Engineer: The target is a NUDIX domain-containing protein from Alphaproteobacteria: MSAPLPAEGPEAEAFAPMGDWSSPGARRGAAVLIHDAAGRVLMQLRDDIDTVAARGQWCLFGGGVEPGESLLEAALRELEEETGLTPPAAGLTPFLRAVSTAPARTRLYVYRLARAVDPAAIRLGEGAGFALLTPAQVARYEIVPFQRPILEHHFANPG

The starting binder is a nanobody, numbered sequentially along its chain: EVQLVESGGGLVQAGGSLRLFCAASGFMISRLRTAWLRQAPGKRREWVAYIRTRSYTRYADSVRDRFTISRDNAKNTVSLQMNSLKPEDTAIYFCAALKRWRGDLLGDDDAYSHWGQGTQVTVSS

This is the structural model for those sequences.
């Protein structure tokens, strides 16, 4: 039995829903899918320690939306904190929204950003590392499970 | 294994100052999102302040402009400078590591992966 999508307001509704929205949690996350002209995507390797969910897996850069923040503000803030990148807000376009498979059922809103990434310009704030991953590497590597369908949709519809 | 140990609590007169420390082991404090929370007698635990990986800080309204959270990467510690203390600041103060993707710091214990054992702060009138 499927339930209608919850009402969320114009900013959130710009993101196409993906997956099961029957029981979304109260919390929101924002992430940025950065892709380059060669079709690679910028990904973070999570630390393999007990303070980090999905240890040792690859994920998009992003994090939790704080009280009083818009989705765009949260996405830009988390991107700067985790990578040092400060792209213009106009370059971020709403892509997809999905509900995390973790118990909190966090609602994830993913922006897309097309840009070249100079690895020397990355100043990693969290994580064990980062890389520009090809689609073949994304297919082979351990991706945070609920994010894999998002990446697959991107590769099928690169824009 | 990440461990957090608080210190610096004690008895202080109203209007006074106190500095708390949270020492981390098993991981670099520079890569943790660290918060201070407090629990007064008979009250729910509430968040006080936090500091992120690039030293971004936020404070609860009740302590804004009186408390300052900071990080010392060389000593692997986070500290909380508490000025202009009031009797209502009396509480056990806890240091905690925030899970990423849990952006709500308003006293939700599930947002934190690791906790110290707490240090008592008592503010006398």
């Amino acid at each position: 039995m499927s339930a209608p999508l919850p009402a969320e307001g114009p900013e959130a509704e710009a993101f196409a829903p993906m997956g099961d929205w029957s029981s979304p949690g109260a919390r929101r996350g924002a992430a940025v899918l950065i892709h380059d002209a060669a079709g690679r995507v910028l990904m973070q390797l999570r630390d393999d320690i007990d303070t980090v969910a999905a240890r040792g897996q690859w994920c998009l850069f992003g994090g939790g939306v704080e009280p009083g923040e818009s989705l765009l503000e949260a996405a830009l803030r988390e991107l700067e904190e985790e990578t040092g990148l400060t792209p213009p807000a106009a370059g971020l376009t709403p892509f997809l929204r999905a509900v995390s498979t973790a118990p909190a059922r966090t609602r994830l809103y993913v922006y897309r950003l097309a840009r070249a990434v100079d690895p020397a310009a990355i100043r990693l704030g969290e994580g064990a590392g980062f890389a520009l991953l090809t689609p073949a590497q994304v297919a082979r590597y351990e991706i945070v499970p609920f994010q894999r369908p998002i990446l697959e949709h991107h590769f099928a519809n690169p824009g | 294994e990440v461990q957090l140990v608080e210190s610096g609590g004690g008895l202080v007169q109203a209007g006074g100052s106190l500095r708390l420390f949270c020492a981390a082991s098993g991981f670099m404090i520079s890569r943790l999102r660290t918060a201070w929370l407090r629990q007064a007698p008979g009250k729910r635990r509430e968040w006080v302040a936090y500091i992120r990986t690039r030293s971004y800080t936020r404070y609860a309204d009740s302590v804004r402009d009186r408390f300052t959270i900071s990080r010392d990467n060389a000593k692997n510690t986070v500290s909380l400078q508490m000025n202009s203390l009031k009797p209502e600041d009396t509480a056990i103060y806890f240091c905690a590591a925030l899970k990423r993707w849990r952006g709500d710091l308003l006293g939700d214990d599930d947002a934190y992966s690791h906790w110290g054992q707490g240090t008592q702060v008592t503010v006398s009138s």

Where does it sit?

Analyst: Its CDR2 loop faces the target's Glu66 and a helix carrying Glu78, Glu80, Glu81 and Glu82. CDR3 lies across the target's Gly62 and Gly63, near Arg27 and Arg46. All structures and binding changes here are computed, not measured.

Engineer: In CDR2, Arg52 forms salt bridges with the target's Glu66, Glu78 and Glu81, beside Arg77. What happens to affinity with R52G?

Analyst: Predicted affinity falls. No reliable pose emerges, but glycine presumably leaves that acidic cluster short of a partner.

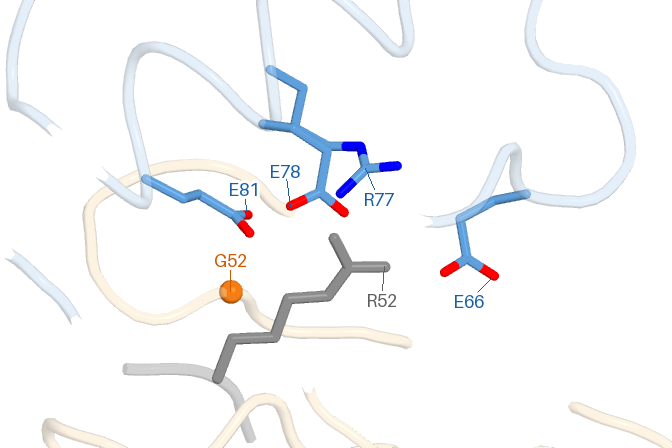
R52G near target Glu66, Arg77, Glu78 and Glu81, with the old side chain gray, the new orange and target residues blue. Here and below, any dashes link polar atoms that lie close in one sampled model; only those that persist from model to model count as bonds in the text.

Engineer: His114 in CDR3 hydrogen-bonds to the target's Asp50 and rests against Thr51. How do you rate H114I?

Analyst: Harmful, the prediction says. Its placement is uncertain, though isoleucine's side chain cannot supply that hydrogen bond, which may be the cost.

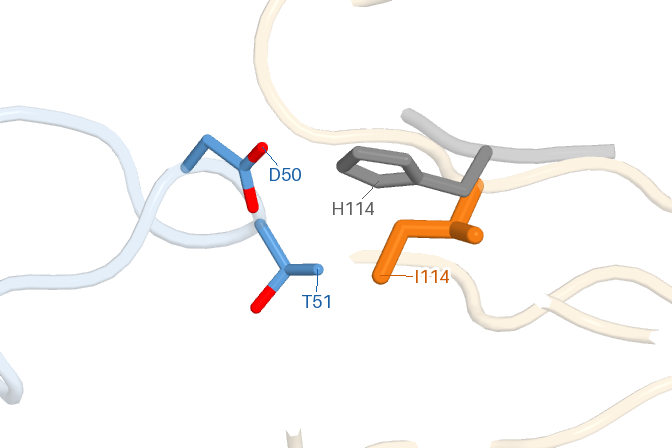
H114I overlaid on the earlier pose, with target Asp50 and Thr51.

Engineer: Arg100 in CDR3 bonds to the target's Gln44 and pairs with Glu82, close to Arg46. Does R100H make a weaker binder?

Analyst: Not weaker, just about equivalent as modelled, so arginine stays. Histidine hydrogen-bonds to the target's Arg46 and Glu126, perhaps offsetting the lost salt bridge.

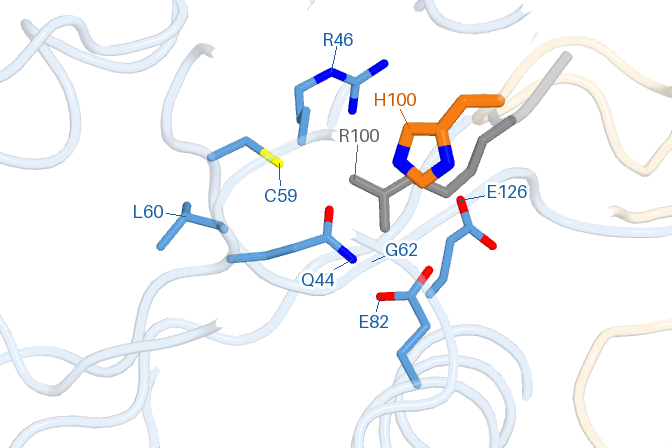
R100H among target Gln44, Arg46, Glu82 and Glu126.

Engineer: Asp104 in CDR3 lies against the target's Arg27. What does D104W do to affinity?

Analyst: Computed affinity falls, with no dependable pose. A bulky, neutral ring probably suits that arginine's surroundings less than a small acid does.

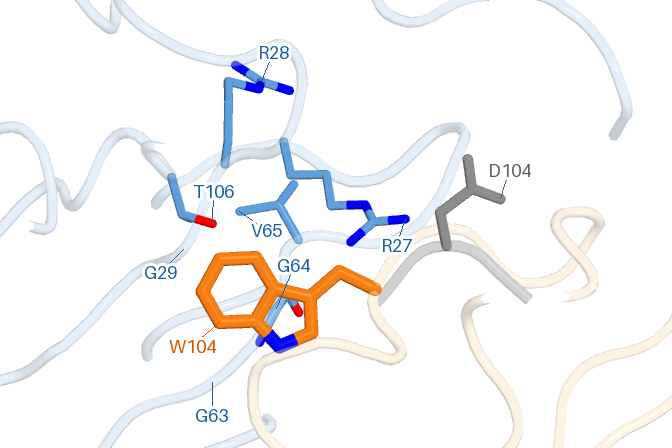
D104W near target Arg27, Gly63 and Gly64.

Engineer: Arg54 in CDR2 hydrogen-bonds to the target backbone at Glu80, Glu81 and Arg123. Your rating for R54G?

Analyst: Most likely harmful, by prediction. The new geometry is unresolved, but glycine has no side chain to span those backbone groups.

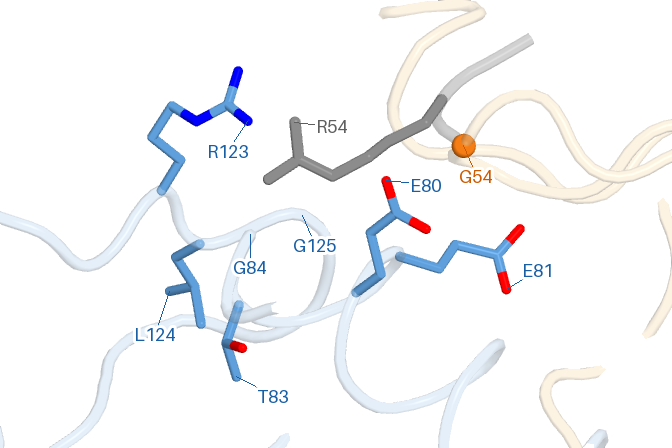
R54G near target Glu80, Glu81 and Arg123.

Engineer: R52S+R58K changes Arg52 at the acidic cluster and Arg58, which pairs with the target's Glu66. Is that binder weaker?

Analyst: Yes, it is predicted to be weaker, and its pose is unclear. Losing Arg52 could explain it, as with glycine, but the lysine's share cannot be separated.

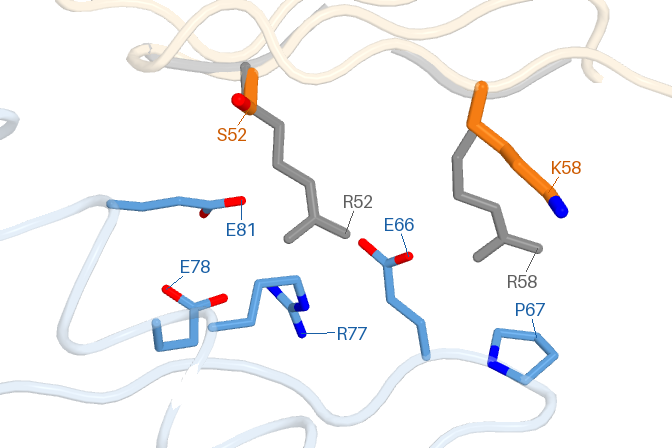
R52S+R58K overlaid on the earlier pose, with target Glu66, Glu78 and Glu81.

Engineer: Tyr56 in CDR2 hydrogen-bonds to the target's Glu80 and touches Glu81, while Leu105 in CDR3 has no steady contact. What happens with Y56R+L105R?

Analyst: Predicted affinity rises, and this becomes the working design. Arg56 lies against the target's Arg77 despite their like charges, and Arg105 grazes its Arg27. Binder Arg100 gains a backbone hydrogen bond with target Gly64, while His114 loses its bond to Asp50. Extra positive charge may suit this acidic site, but neither edit can be credited alone.

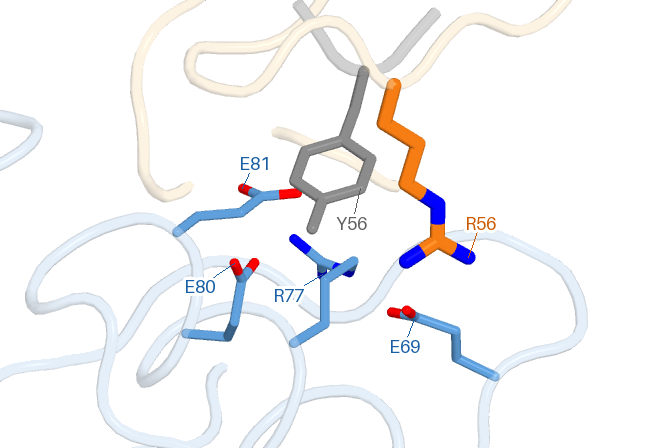
Y56R near target Arg77, Glu80 and Glu81.

Engineer: Arg100 now bonds to the target's Gln44 and the backbone of Gly62 and Gly64. How does R100K rate?

Analyst: Strongly beneficial in the prediction, so it joins the working design. Lysine keeps those bonds, adds a salt bridge to target Glu82 and nestles against Arg46. Binder Trp101 also reaches target Ala31, and Arg105 bonds through its backbone to Arg27. A compact charged tip may fit this pocket better than arginine's broad one.

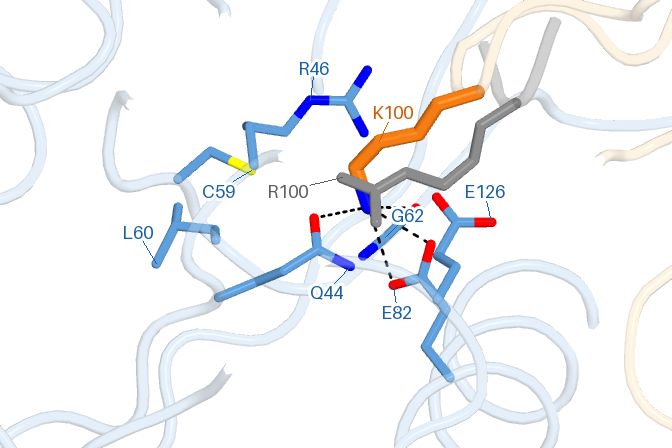
R100K among target Gln44, Arg46, Gly62 and Glu82.

Engineer: In CDR3, Gly103 skims the target from Gly64 to Pro67, and Ser113 brushes its Thr51. Does G103R+S113Y weaken binding?

Analyst: Yes, modelled binding is far weaker, without a trustworthy pose. Either larger side chain could crowd the interface.

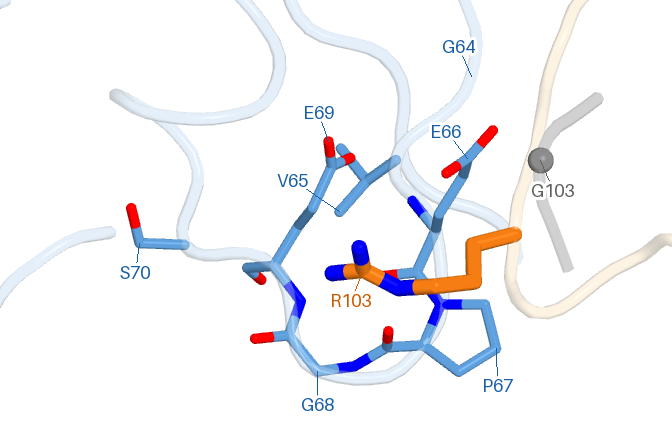
G103R overlaid on the earlier pose, with target Gly64, Val65, Glu66 and Pro67.

Engineer: Arg105 uses its backbone to bond to the target's Arg27. Where does affinity go with R105S?

Analyst: It is predicted to fall sharply. Serine also hydrogen-bonds to Arg27, though binder Trp101 loses contact with target Ala31. Lost charge or a shifted loop may contribute, but the contacts hardly explain so large a drop.

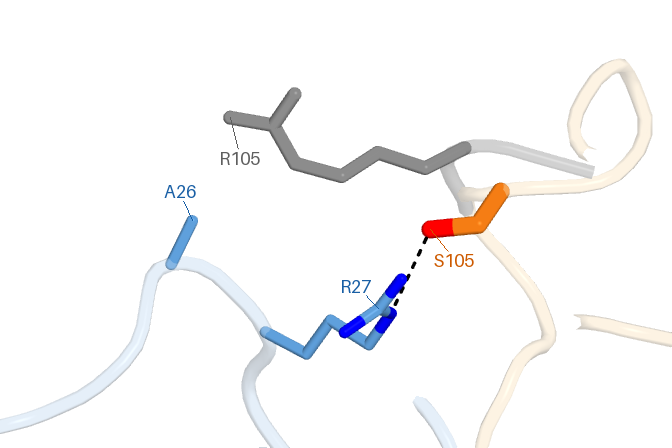
R105S beside target Ala26 and Arg27.

Engineer: Thr53 in CDR2 sits against the target's Gly125. How would you rate T53V?

Analyst: Very harmful, as computed. Valine keeps that contact, while others rearrange: binder Asp104, for instance, trades target Pro67 for Arg27. The two side chains are similar in size, so the hydroxyl probably matters.

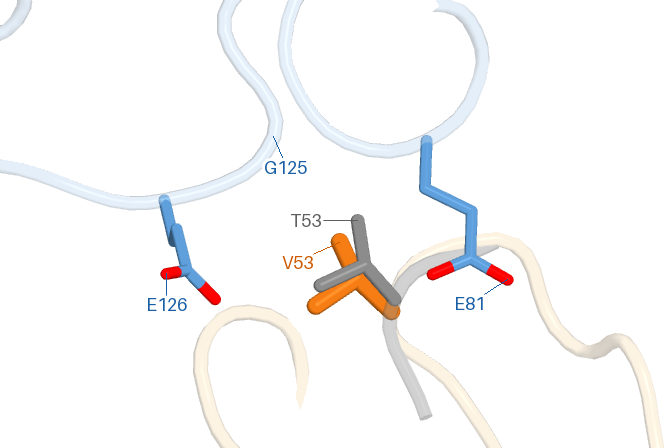
T53V near target Glu81, Gly125 and Glu126.

Engineer: Gly103 only lightly touches the target's Gly64 to Pro67. Is the binder weaker with G103H?

Analyst: Yes, far weaker in the prediction. Histidine makes only glancing contacts, now including target Glu78. Binder Trp101 loses Ala31 and Arg105 loses its bond to Arg27, suggesting that a side chain here displaces the loop.

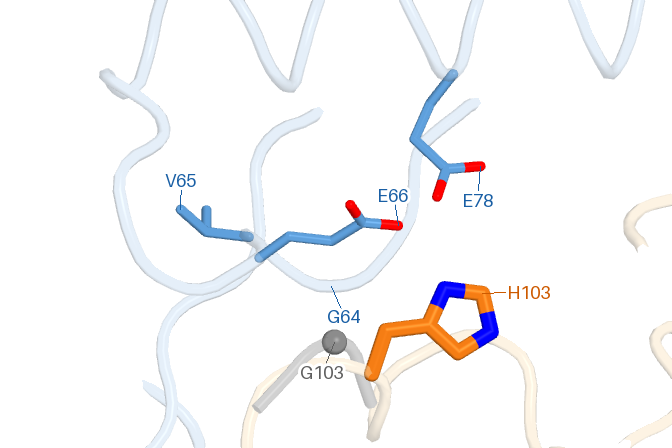
G103H near target Gly64, Val65, Glu66 and Glu78.

Engineer: Arg102 in CDR3 hydrogen-bonds to the target's Thr106 and presses against its like-charged Arg27. What happens to affinity with R102A?

Analyst: Modelled affinity rises, and the working design takes the edit. Alanine still touches Arg27, while binder Arg105 and Ser113 settle against target Ala26 and Thr51, respectively. Relief of charge repulsion plausibly outweighs the losses, which include binder Asp108's salt bridge to Arg27.

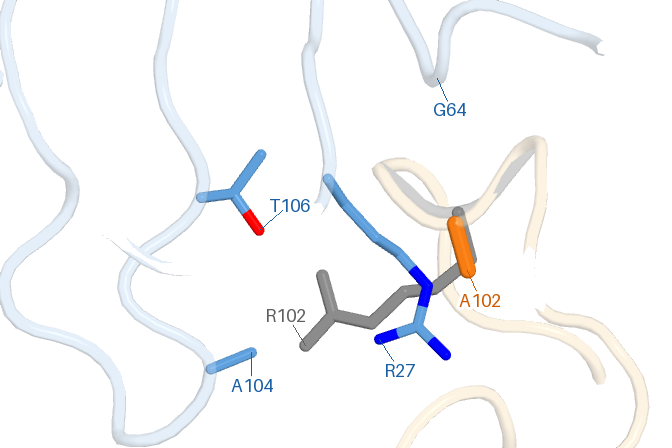
R102A near target Arg27 and Thr106.

Engineer: Lys100 bonds to the target's Gln44, Gly62 and Gly64 and pairs with Glu82. What is your rating of K100W?

Analyst: Harmful, going by the prediction. Tryptophan only brushes the pocket, and binder Ala102 loses contact with target Arg27. The ring apparently cannot replace lysine's polar bonds.

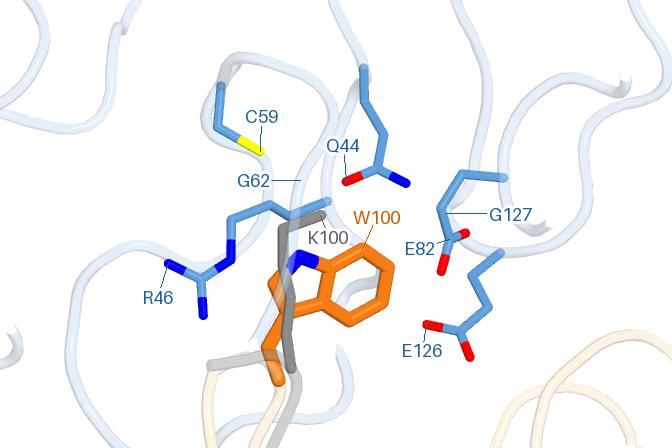
K100W among target Gln44, Gly62, Glu82 and Glu126.

Engineer: Does K100N, replacing that same lysine in the target's Glu82 pocket, make a weaker binder?

Analyst: Yes, it is expected to be much weaker. Asparagine merely grazes the target's Arg46, Val52 and Glu126. It is uncharged and probably too short to reach lysine's partners.

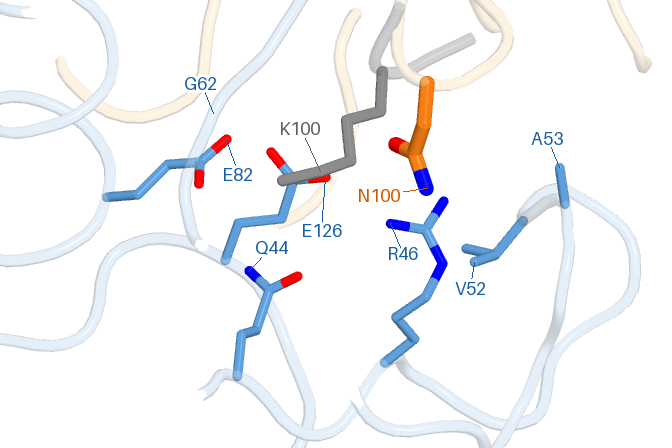
K100N among target Arg46, Val52, Glu82 and Glu126.

Engineer: With Ala102 in place, Gly103 skims the target's Arg27 as well as Gly64 to Pro67. What does G103H do here?

Analyst: Computed affinity again falls steeply, this time with no settled pose. Shrinking the neighbour seems not to make room for histidine.

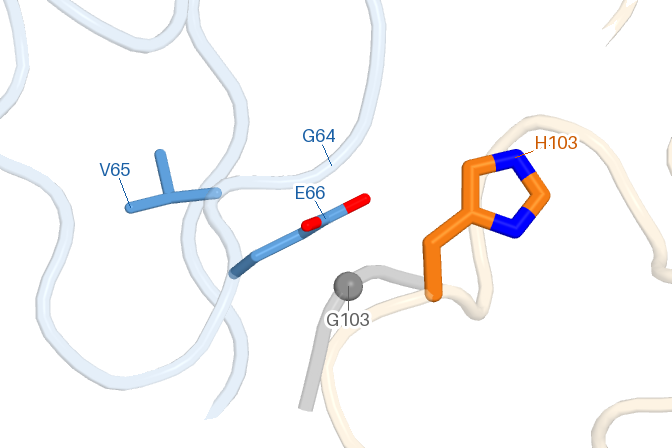
G103H beside target Gly64, Val65 and Glu66.

Engineer: Arg31 in CDR1 now lightly contacts the target's Glu126 and Gly127. How do you rate R31G?

Analyst: Most likely neutral, by prediction, so it is not carried forward. Glycine still brushes Glu126, suggesting that the arginine side chain contributes little.

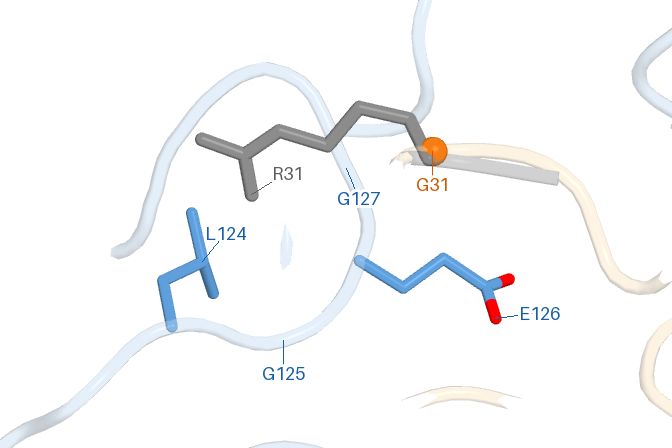
R31G near target Gly125, Glu126 and Gly127.

Engineer: Which design ranks best overall?

Analyst: The one carrying Y56R+R100K+R102A+L105R, predicted to bind far better than the start, with a confidently modelled interface: EVQLVESGGGLVQAGGSLRLFCAASGFMISRLRTAWLRQAPGKRREWVAYIRTRSRTRYADSVRDRFTISRDNAKNTVSLQMNSLKPEDTAIYFCAALKKWAGDRLGDDDAYSHWGQGTQVTVSS

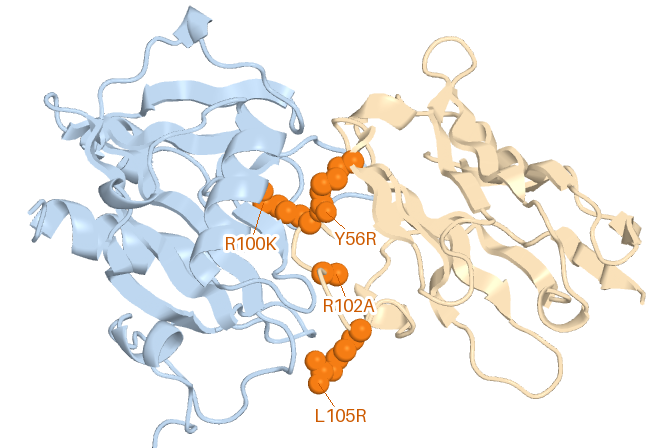
The whole final complex, with the target pale blue, the binder pale orange and side chains that differ from the start as orange spheres.

Engineer: What does this target want from a binder?

Analyst: The predictions favor positive side chains facing its glutamates. In the final model, binder Arg33, Arg52, Arg56 and Arg58 all form salt bridges there, though Arg33 is never varied and only Arg52 is edited alone. Arg54 and Thr53 hydrogen-bond to the target backbone, and His114 is preferred over isoleucine beside the target's Thr51.

In CDR3, they favor lysine at 100 to reach the target's Glu82, with Trp101, also never varied, lying over its Gly62 and Gly63. Around the target's Arg27, they favor alanine at 102, aspartate at 104 and arginine over serine at 105. Charge therefore needs placing residue by residue. The predictions argue against arginine at 102, bulk at 103 or 104, removing the hydroxyl at 53, and trimming the arginines at 52 and 54.